User: The target is a bacterial acylphosphatase: MTTWRWVVEGRVQGVGFRYFTTHAARSLGLRGWVRNRADGTVEIEVTGDASAVARLRLRVEMGPPGAHVSRIEEEALNRQPLDPLTGQPVGEGFGTIR

The starting nanobody, numbered sequentially like the target, is: QVQLVESGGGLVQAGDSLRLACAASGITSPNWAMGWFRQAPGKEREYIARISMSDGSTYYADSVKGRYTISRDNAKNTAYLQMNSLKPEDTANYYCAANPIYGRGKTLVTEHYWGQGTQVTVSS

Computed backbone of the complex, before any changes:
Amino acid sequence: MTTWRWVVEGRVQGVGFRYFTTHAARSLGLRGWVRNRADGTVEIEVTGDASAVARLRLRVEMGPPGAHVSRIEEEALNRQPLDPLTGQPVGEGFGTIR
Amino acid sequence: QVQLVESGGGLVQAGDSLRLACAASGITSPNWAMGWFRQAPGKEREYIARISMSDGSTYYADSVKGRYTISRDNAKNTAYLQMNSLKPEDTANYYCAANPIYGRGKTLVTEHYWGQGTQVTVSS
Repeated sequence: MTTWRWVVEGRVQGVGFRYFTTHAARSLGLRGWVRNRADGTVEIEVTGDASAVARLRLRVEMGPPGAHVSRIEEEALNRQPLDPLTGQPVGEGFGTIR
Repeated sequence: QVQLVESGGGLVQAGDSLRLACAASGITSPNWAMGWFRQAPGKEREYIARISMSDGSTYYADSVKGRYTISRDNAKNTAYLQMNSLKPEDTANYYCAANPIYGRGKTLVTEHYWGQGTQVTVSS
């Protein structure tokens, strides 16, 4: 089990990035969330099997059609994914949050 | 400024081989990787191979495993993609990528630079 936060920069909002990420993460059996940030970035917190997380990372790097990823900031977390507004653990599965 | 110079594409017949090359300049991080992705007409971009320019570790997509070999020449800041047993399905625009990695404590930052692409066409 590994947990990461990714902040994805580039042309990444308004291109279906959150749907793309949610779909990919669910197919890989990963738990966490994805959201748009006010600064134009996409933020992801994800936890699960290390090989599945690595596969999602490659999908995020490519992004959906119309996206252009220029930079990804990454931090390994010593905690489970937390809702950024409430600070509470998220439930099972992977979803888009605001 | 990071710049990528790509070469080696072209038109070949099924079963032939090609070698792509990508030379990078302007990389300032000692920790960096190079690789290729491709896009065929009407298809999504597909990441196909990566090599760490730091330790030589490699990654290959299942679609090309066993047929493609990625290698490096650190003296020239260059990666090579040897493509063997080419199939018509390998027809695509092939884009070199360079990924410098910067570390600060718990945070890693990976940048993504892509070339303009090299057309590979495999006739049946």

Reply: The structures and binding effects are all predictions and may be mistaken.

User: What happens with alanine in place of both the nanobody's Arg50 and Thr110?

Reply: Arg50, in CDR2, forms a salt bridge with the target's Glu61. Thr110, in CDR3, hydrogen-bonds to the target's Glu74 and pairs backbones with its Ile72. Predicted binding is greatly reduced, and no reliable pose emerges. Alanine can make neither side-chain bond, so either loss could matter. The starting sequence remains the working design.

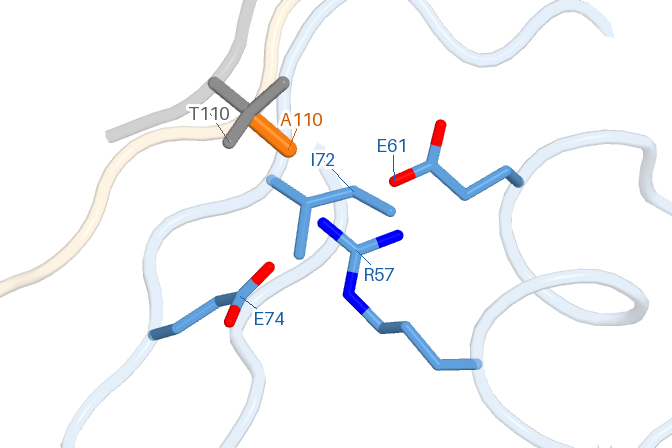
Alanine in place of Thr110 near the target's Ile72 and Glu74, with the old side chain gray, the new one orange and target residues blue. Dashes in these pictures mark polar contacts in a single prediction; only those that persist from model to model count as bonds in the text.

User: And valine in place of Arg50, with leucine in place of Tyr59?

Reply: Beside Arg50's salt bridge, Tyr59 of CDR2 rests against the target's Leu58. The pair is predicted to impair binding severely, leaving the pose uncertain. Leucine is still hydrophobic, but valine offers the target's Glu61 no charge.

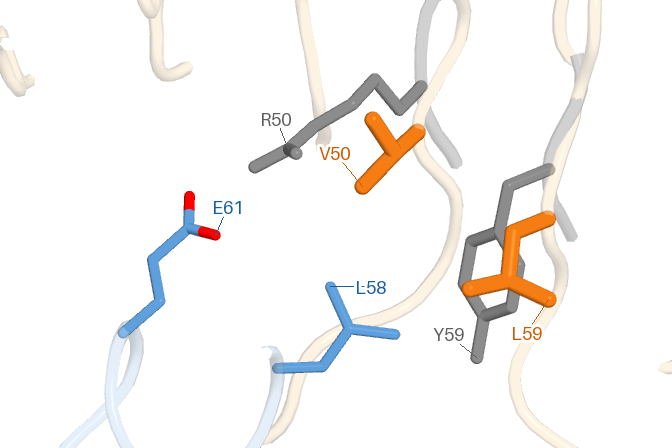
Valine in place of Arg50 and leucine in place of Tyr59, by the target's Leu58 and Glu61.

User: What about asparagine in place of Arg50 and aspartate in place of Tyr59?

Reply: The same contacts with the target's Glu61 and Leu58 are involved. Predicted binding is sharply reduced, with no dependable pose. Asparagine cannot form a salt bridge, and aspartate probably suits neither a hydrophobic nor an acidic neighbor.

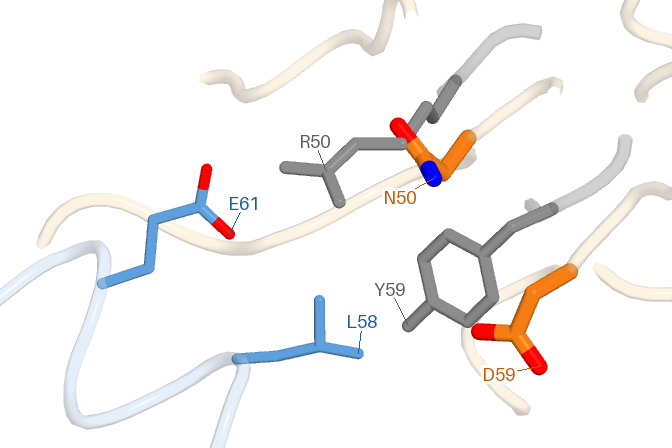
Asparagine in place of Arg50 and aspartate in place of Tyr59, by the target's Leu58 and Glu61.

User: How about isoleucine in place of Val109 and leucine in place of His112?

Reply: Both lie in CDR3. Val109 touches the target's Arg71 and Glu73. His112 hydrogen-bonds to the target's Glu61, packs against it and Val69 through Arg71, and pairs backbones with Ser70. This design is predicted to improve binding and becomes the working design.

Ile109 touches only Arg71. Leu112 gives up the Glu61 hydrogen bond, keeps the other contacts and adds Ile72. The nanobody's Thr110 gains a hydrogen bond to the target's Arg57, and its Trp114 gains packing on Met62 and a bond to Val69's backbone. A closer hydrophobic fit may explain the gain, though neither substitution is tested alone.

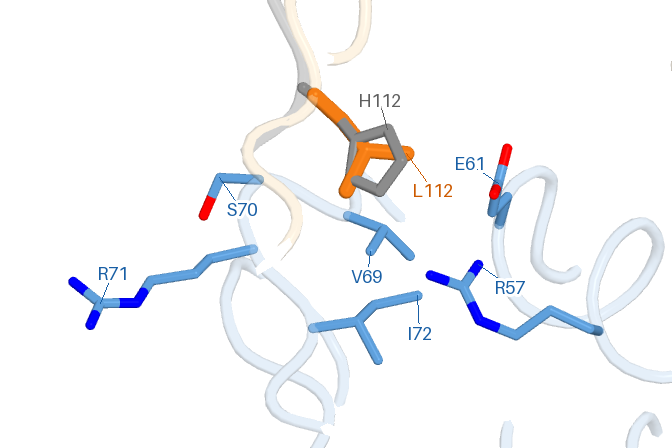
Leucine in place of His112, among the target's Glu61, Val69 and Ile72.

User: Next, leucine in place of Arg50 and tyrosine in place of Ile109?

Reply: Arg50 still pairs with the target's Glu61, and Ile109 lies against its Arg71. Predicted binding is much reduced, and the pose is unresolved. The missing charge, the bulky ring or both may be responsible.

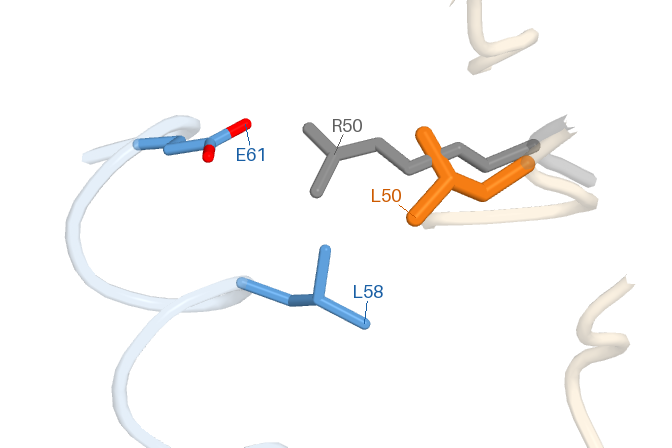
Leucine in place of Arg50, overlaid on the earlier pose near the target's Leu58 and Glu61.

User: What does glycine in place of Asn99 do, with valine in place of Thr107?

Reply: In CDR3, Asn99 just grazes the target's Glu61, while Thr107 packs against its Glu73. Together they are predicted to impair binding greatly, and no trustworthy pose is found. These modest contacts hardly explain that, though glycine might loosen the loop.

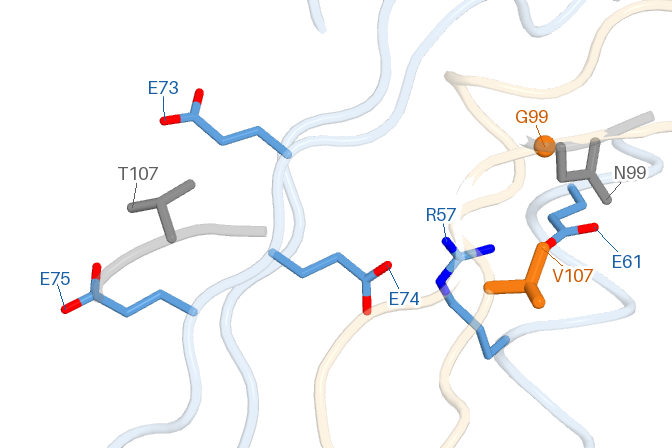
Glycine in place of Asn99 and valine in place of Thr107, overlaid on the earlier pose by the target's Glu61 and Glu73.

User: And proline in place of Ile109, with threonine in place of Leu112?

Reply: Ile109 meets the target's Arg71, and Leu112 covers its Glu61 and Val69 through Ile72. Predicted binding is heavily reduced, without a settled pose. Proline may distort the stretch that pairs with the target's strand, and threonine offers less hydrophobic surface.

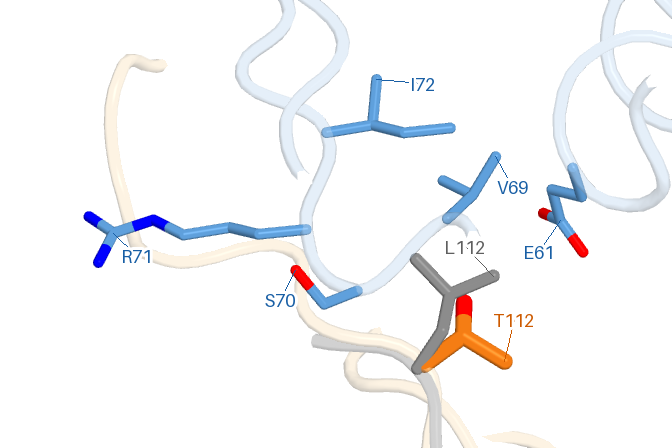
Threonine in place of Leu112, overlaid on the earlier pose by the target's Val69 and Ile72.

User: What about tyrosine in place of Arg50 and arginine in place of Lys106?

Reply: Arg50 bridges to the target's Glu61, and Lys106, in CDR3, leans on its Glu75. The design is predicted to impair binding substantially. Tyr50 makes no lasting contact. Arg106 forms a salt bridge with Glu75 and bonds to the backbone of the target's Ala76, and the nanobody's Asn99 bonds to Glu61. These additions apparently cannot offset the lost bridge at position 50.

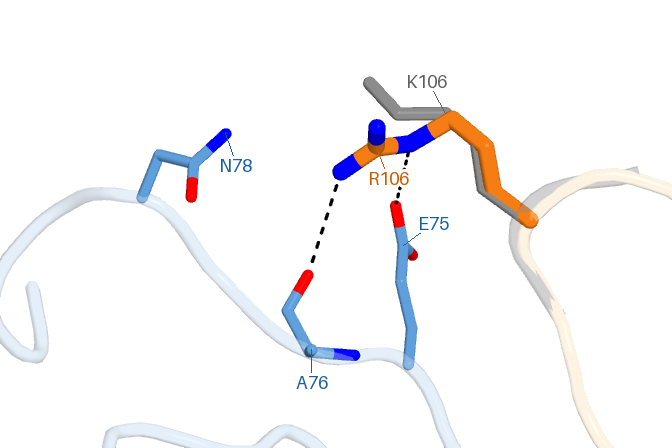
Arginine in place of Lys106, near the target's Glu75 and Ala76.

User: How does asparagine in place of Arg50 fare with phenylalanine in place of Ile109?

Reply: The old residues contact the target's Glu61 and Arg71, respectively. Predicted binding is greatly reduced, and the placement is unreliable. Again a lost charge accompanies an aromatic ring, so their effects cannot be separated.

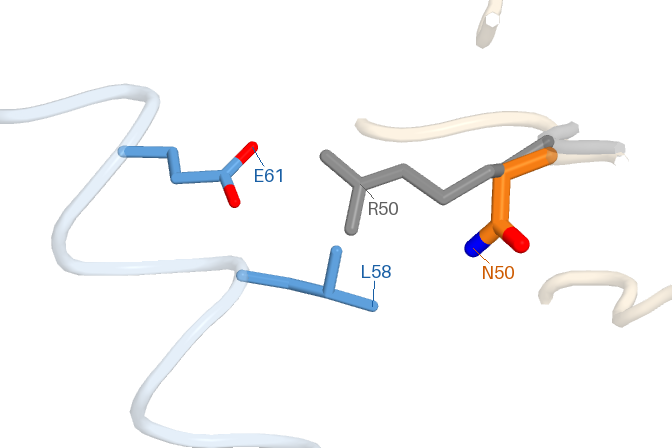
Asparagine in place of Arg50, overlaid on the earlier pose near the target's Leu58 and Glu61.

User: And isoleucine in place of Arg50, with glycine in place of Tyr59?

Reply: These CDR2 residues hold Glu61 and Leu58 on the target's helix. The substitutions are predicted to impair binding severely, with no convincing pose. Losing both charge and ring probably leaves CDR2 little grip.

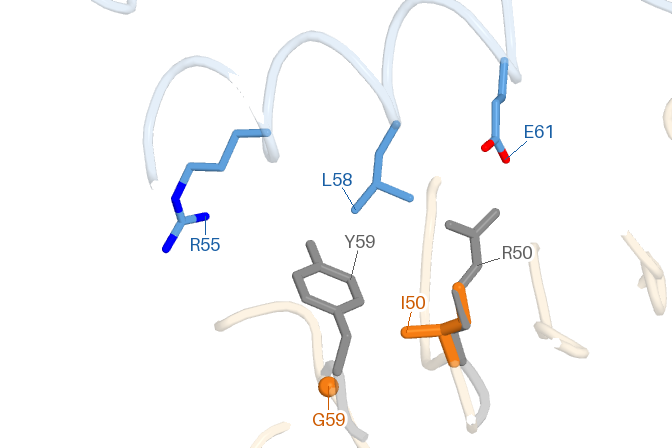
Isoleucine in place of Arg50 and glycine in place of Tyr59, overlaid on the earlier pose by the target's Leu58 and Glu61.

User: What about arginine in place of Lys106 and tyrosine in place of Glu111?

Reply: Lys106 touches the target's Glu75, while Glu111, in CDR3, only brushes its Ser70 and Arg71. Predicted binding is sharply reduced, and the pose is in doubt. Glu111's negative charge may complement Arg71, but Arg106 appears in two poor designs and could also contribute.

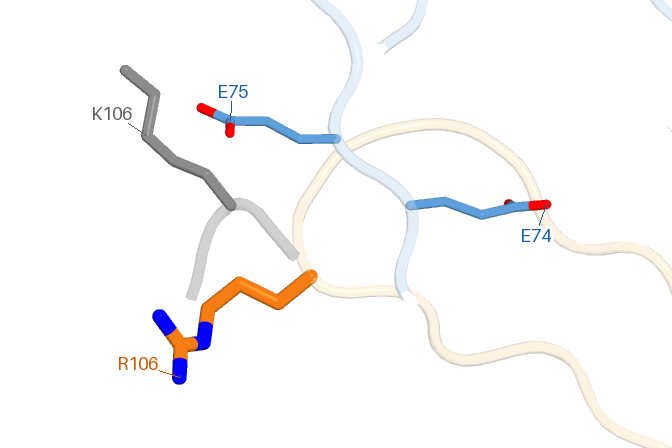
Arginine in place of Lys106, near the target's Glu74 and Glu75.

User: Next, isoleucine in place of Thr110 and glutamate in place of Leu112?

Reply: Thr110 hydrogen-bonds to the target's Arg57, Glu74 and Ile72 backbone, and Leu112 nestles between its Glu61 and strand. This is predicted to impair binding greatly, leaving no clear pose. Isoleucine lacks the hydroxyl, and glutamate would likely repel Glu61.

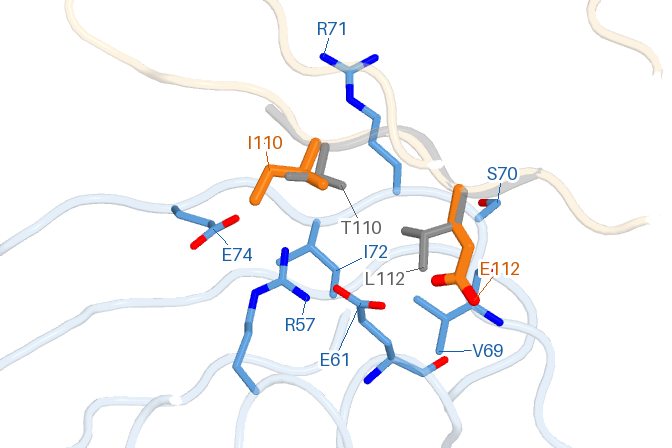
Isoleucine in place of Thr110 and glutamate in place of Leu112, overlaid on the earlier pose by the target's Arg57, Glu61 and Glu74.

User: How about leucine in place of Asn99 and isoleucine in place of Thr107?

Reply: Asn99 scarcely reaches the target's Glu61, and Thr107 rests on its Glu73. Predicted binding is improved, and both substitutions join the working design.

Leu99 packs against Glu61, and Ile107 keeps the Glu73 contact. The nanobody's Tyr47 gains a hydrogen bond to Glu61 and its Arg50 packs on the target's Leu58, while Thr110 loses its bond to the target's Glu74. Glutamate has a nonpolar stem, which these side chains may cover better, though their separate contributions are unknown.

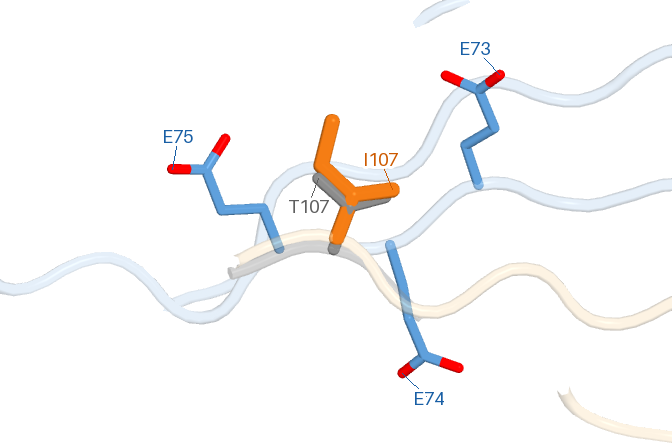
Isoleucine in place of Thr107, beside the target's Glu73 through Glu75.

User: And serine in place of Thr110, with methionine in place of Leu112?

Reply: Thr110 bonds to the target's Arg57 and Ile72 backbone, and Leu112 touches its Glu61 and Val69 through Ile72. The pair is predicted to impair binding. Ser110 keeps both bonds and adds one to the target's Glu74, but Met112 loses Arg71 and Ile72. The nanobody's Glu44 gains contact with the target's Pro65, while Arg45 loses its bond to the target's Gly63 and Leu108 stops packing on Glu74. Poorer packing may outweigh the gains.

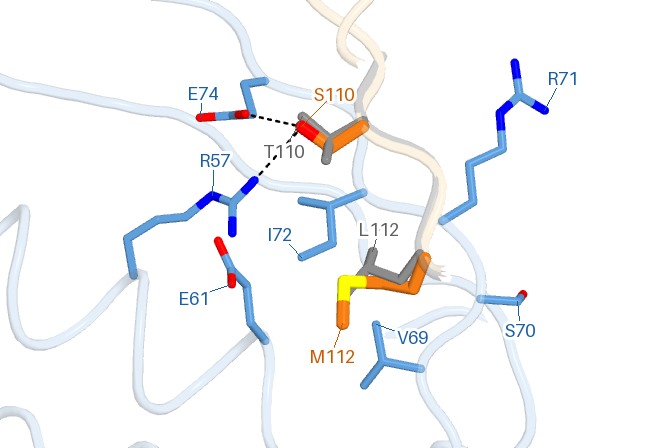
Serine in place of Thr110 and methionine in place of Leu112, by the target's Arg57, Ile72 and Glu74.

User: What about isoleucine in place of Arg104 and leucine in place of Ile109?

Reply: Arg104, in CDR3, sits near the target's likewise positive Arg71, which Ile109 touches. Predicted binding is much reduced, with no credible pose. The contacts do not explain this, since removing a repulsion might be expected to help.

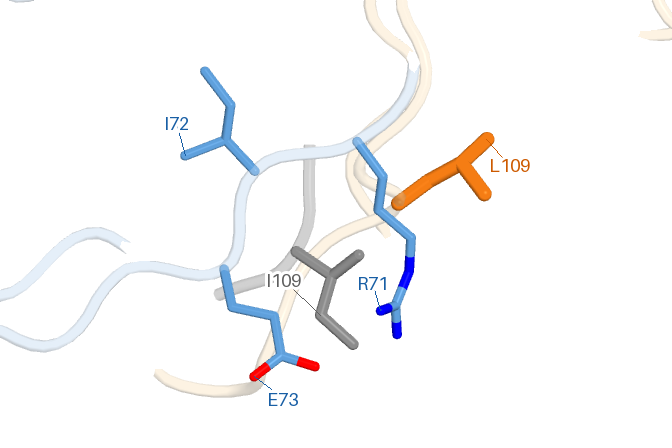
Leucine in place of Ile109, overlaid on the earlier pose by the target's Arg71 and Glu73.

User: And tyrosine in place of Ile107, with aspartate in place of Thr110?

Reply: Ile107 packs against the target's Glu73, and Thr110 bonds to its Arg57 and Ile72. They are predicted to impair binding severely, leaving the pose undetermined. Aspartate could attract Arg57 but may be repelled by the target's Glu74, and tyrosine may be too large.

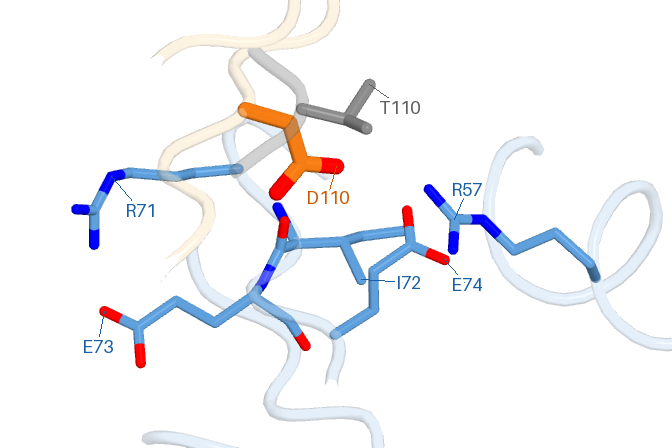
Aspartate in place of Thr110, overlaid on the earlier pose by the target's Arg57 and Glu74.

User: How about methionine in place of Ile109 and alanine in place of Leu112?

Reply: Both old residues touch the target's Arg71, and Leu112 also reaches its Glu61, Val69, Ser70 and Ile72. Predicted binding is greatly reduced, and no firm pose results. Alanine probably leaves a gap, while flexible methionine may support the strand pairing less well.

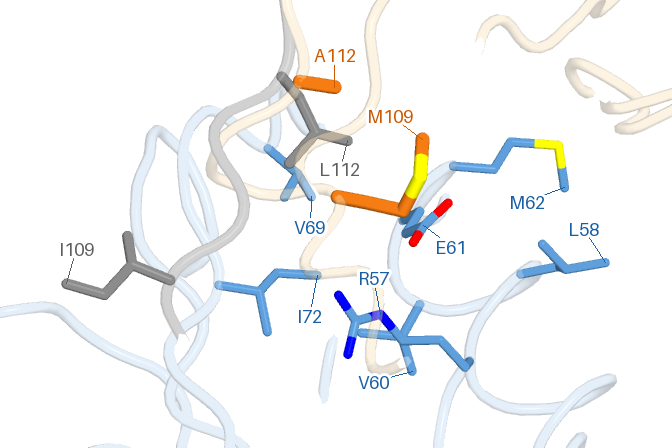
Methionine in place of Ile109 and alanine in place of Leu112, overlaid on the earlier pose by the target's Glu61, Val69 and Ile72.

User: What about proline in place of Lys106 and histidine in place of Leu112?

Reply: Lys106 lies against the target's Glu75, and Leu112 spans its Glu61 and Val69 through Ile72. This design is predicted to impair binding substantially. Pro106 only skims the target's Glu74 and Glu75, and His112 loses Arg71 while keeping the other contacts. The nanobody's Ile107 gains Glu75, but Leu108 stops packing on Glu74. Proline removes a complementary charge and may reshape the loop, while histidine may fit less snugly.

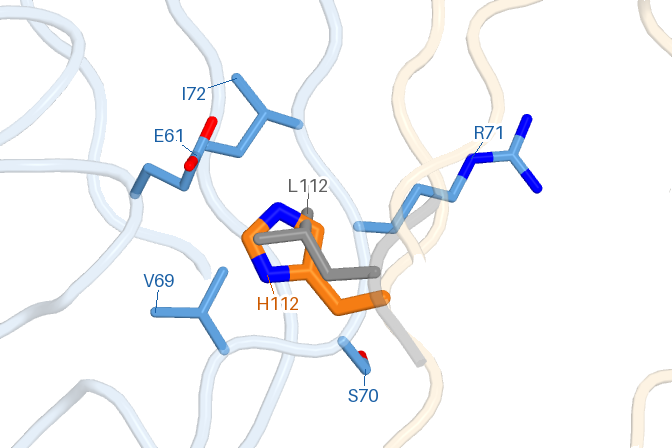
Histidine in place of Leu112, among the target's Glu61 and Val69 through Ile72.

User: Which design is best overall?

Reply: The working design with Leu99, Ile107, Ile109 and Leu112 has a confidently modelled interface and is predicted to improve binding over the start. Its sequence is: QVQLVESGGGLVQAGDSLRLACAASGITSPNWAMGWFRQAPGKEREYIARISMSDGSTYYADSVKGRYTISRDNAKNTAYLQMNSLKPEDTANYYCAALPIYGRGKILITELYWGQGTQVTVSS

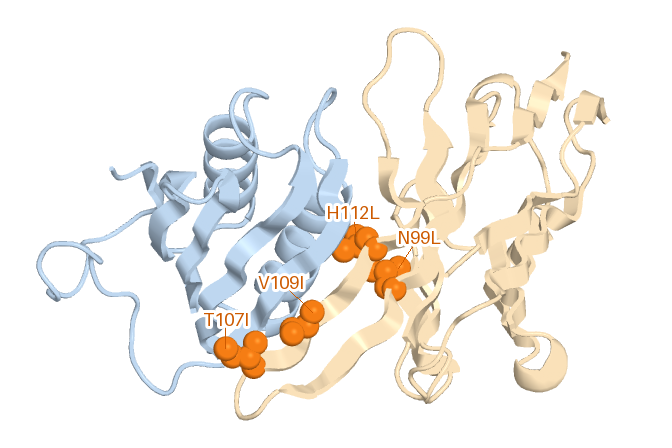
The whole final complex, with the target pale blue, the nanobody pale orange and the substituted side chains as orange spheres.

User: What does this target want from a binder?

Reply: The predictions favor a CDR3 that pairs its backbone, through positions 108, 110 and 112, with the target's strand at Glu74, Ile72 and Ser70. They favor leucine at 112 and 99, isoleucine at 107 and 109, and threonine's hydroxyl at 110 facing the target's Arg57.

On the target's helix, they favor the nanobody's Arg50 opposite Glu61 and Tyr59 against Leu58. Framework residues Phe37, Arg45 and Tyr47 cover the target's Met62, Arg45 also bonds to the following loop, and Trp114 meets the target's His68 and Val69, though none of these four is varied.

They disfavor replacing Arg50, Tyr59 or Lys106, placing aromatic rings or proline at 109, shrinking 112, and adding acids at 110 or 112. Every substitution comes paired with another, so each preference is an inference.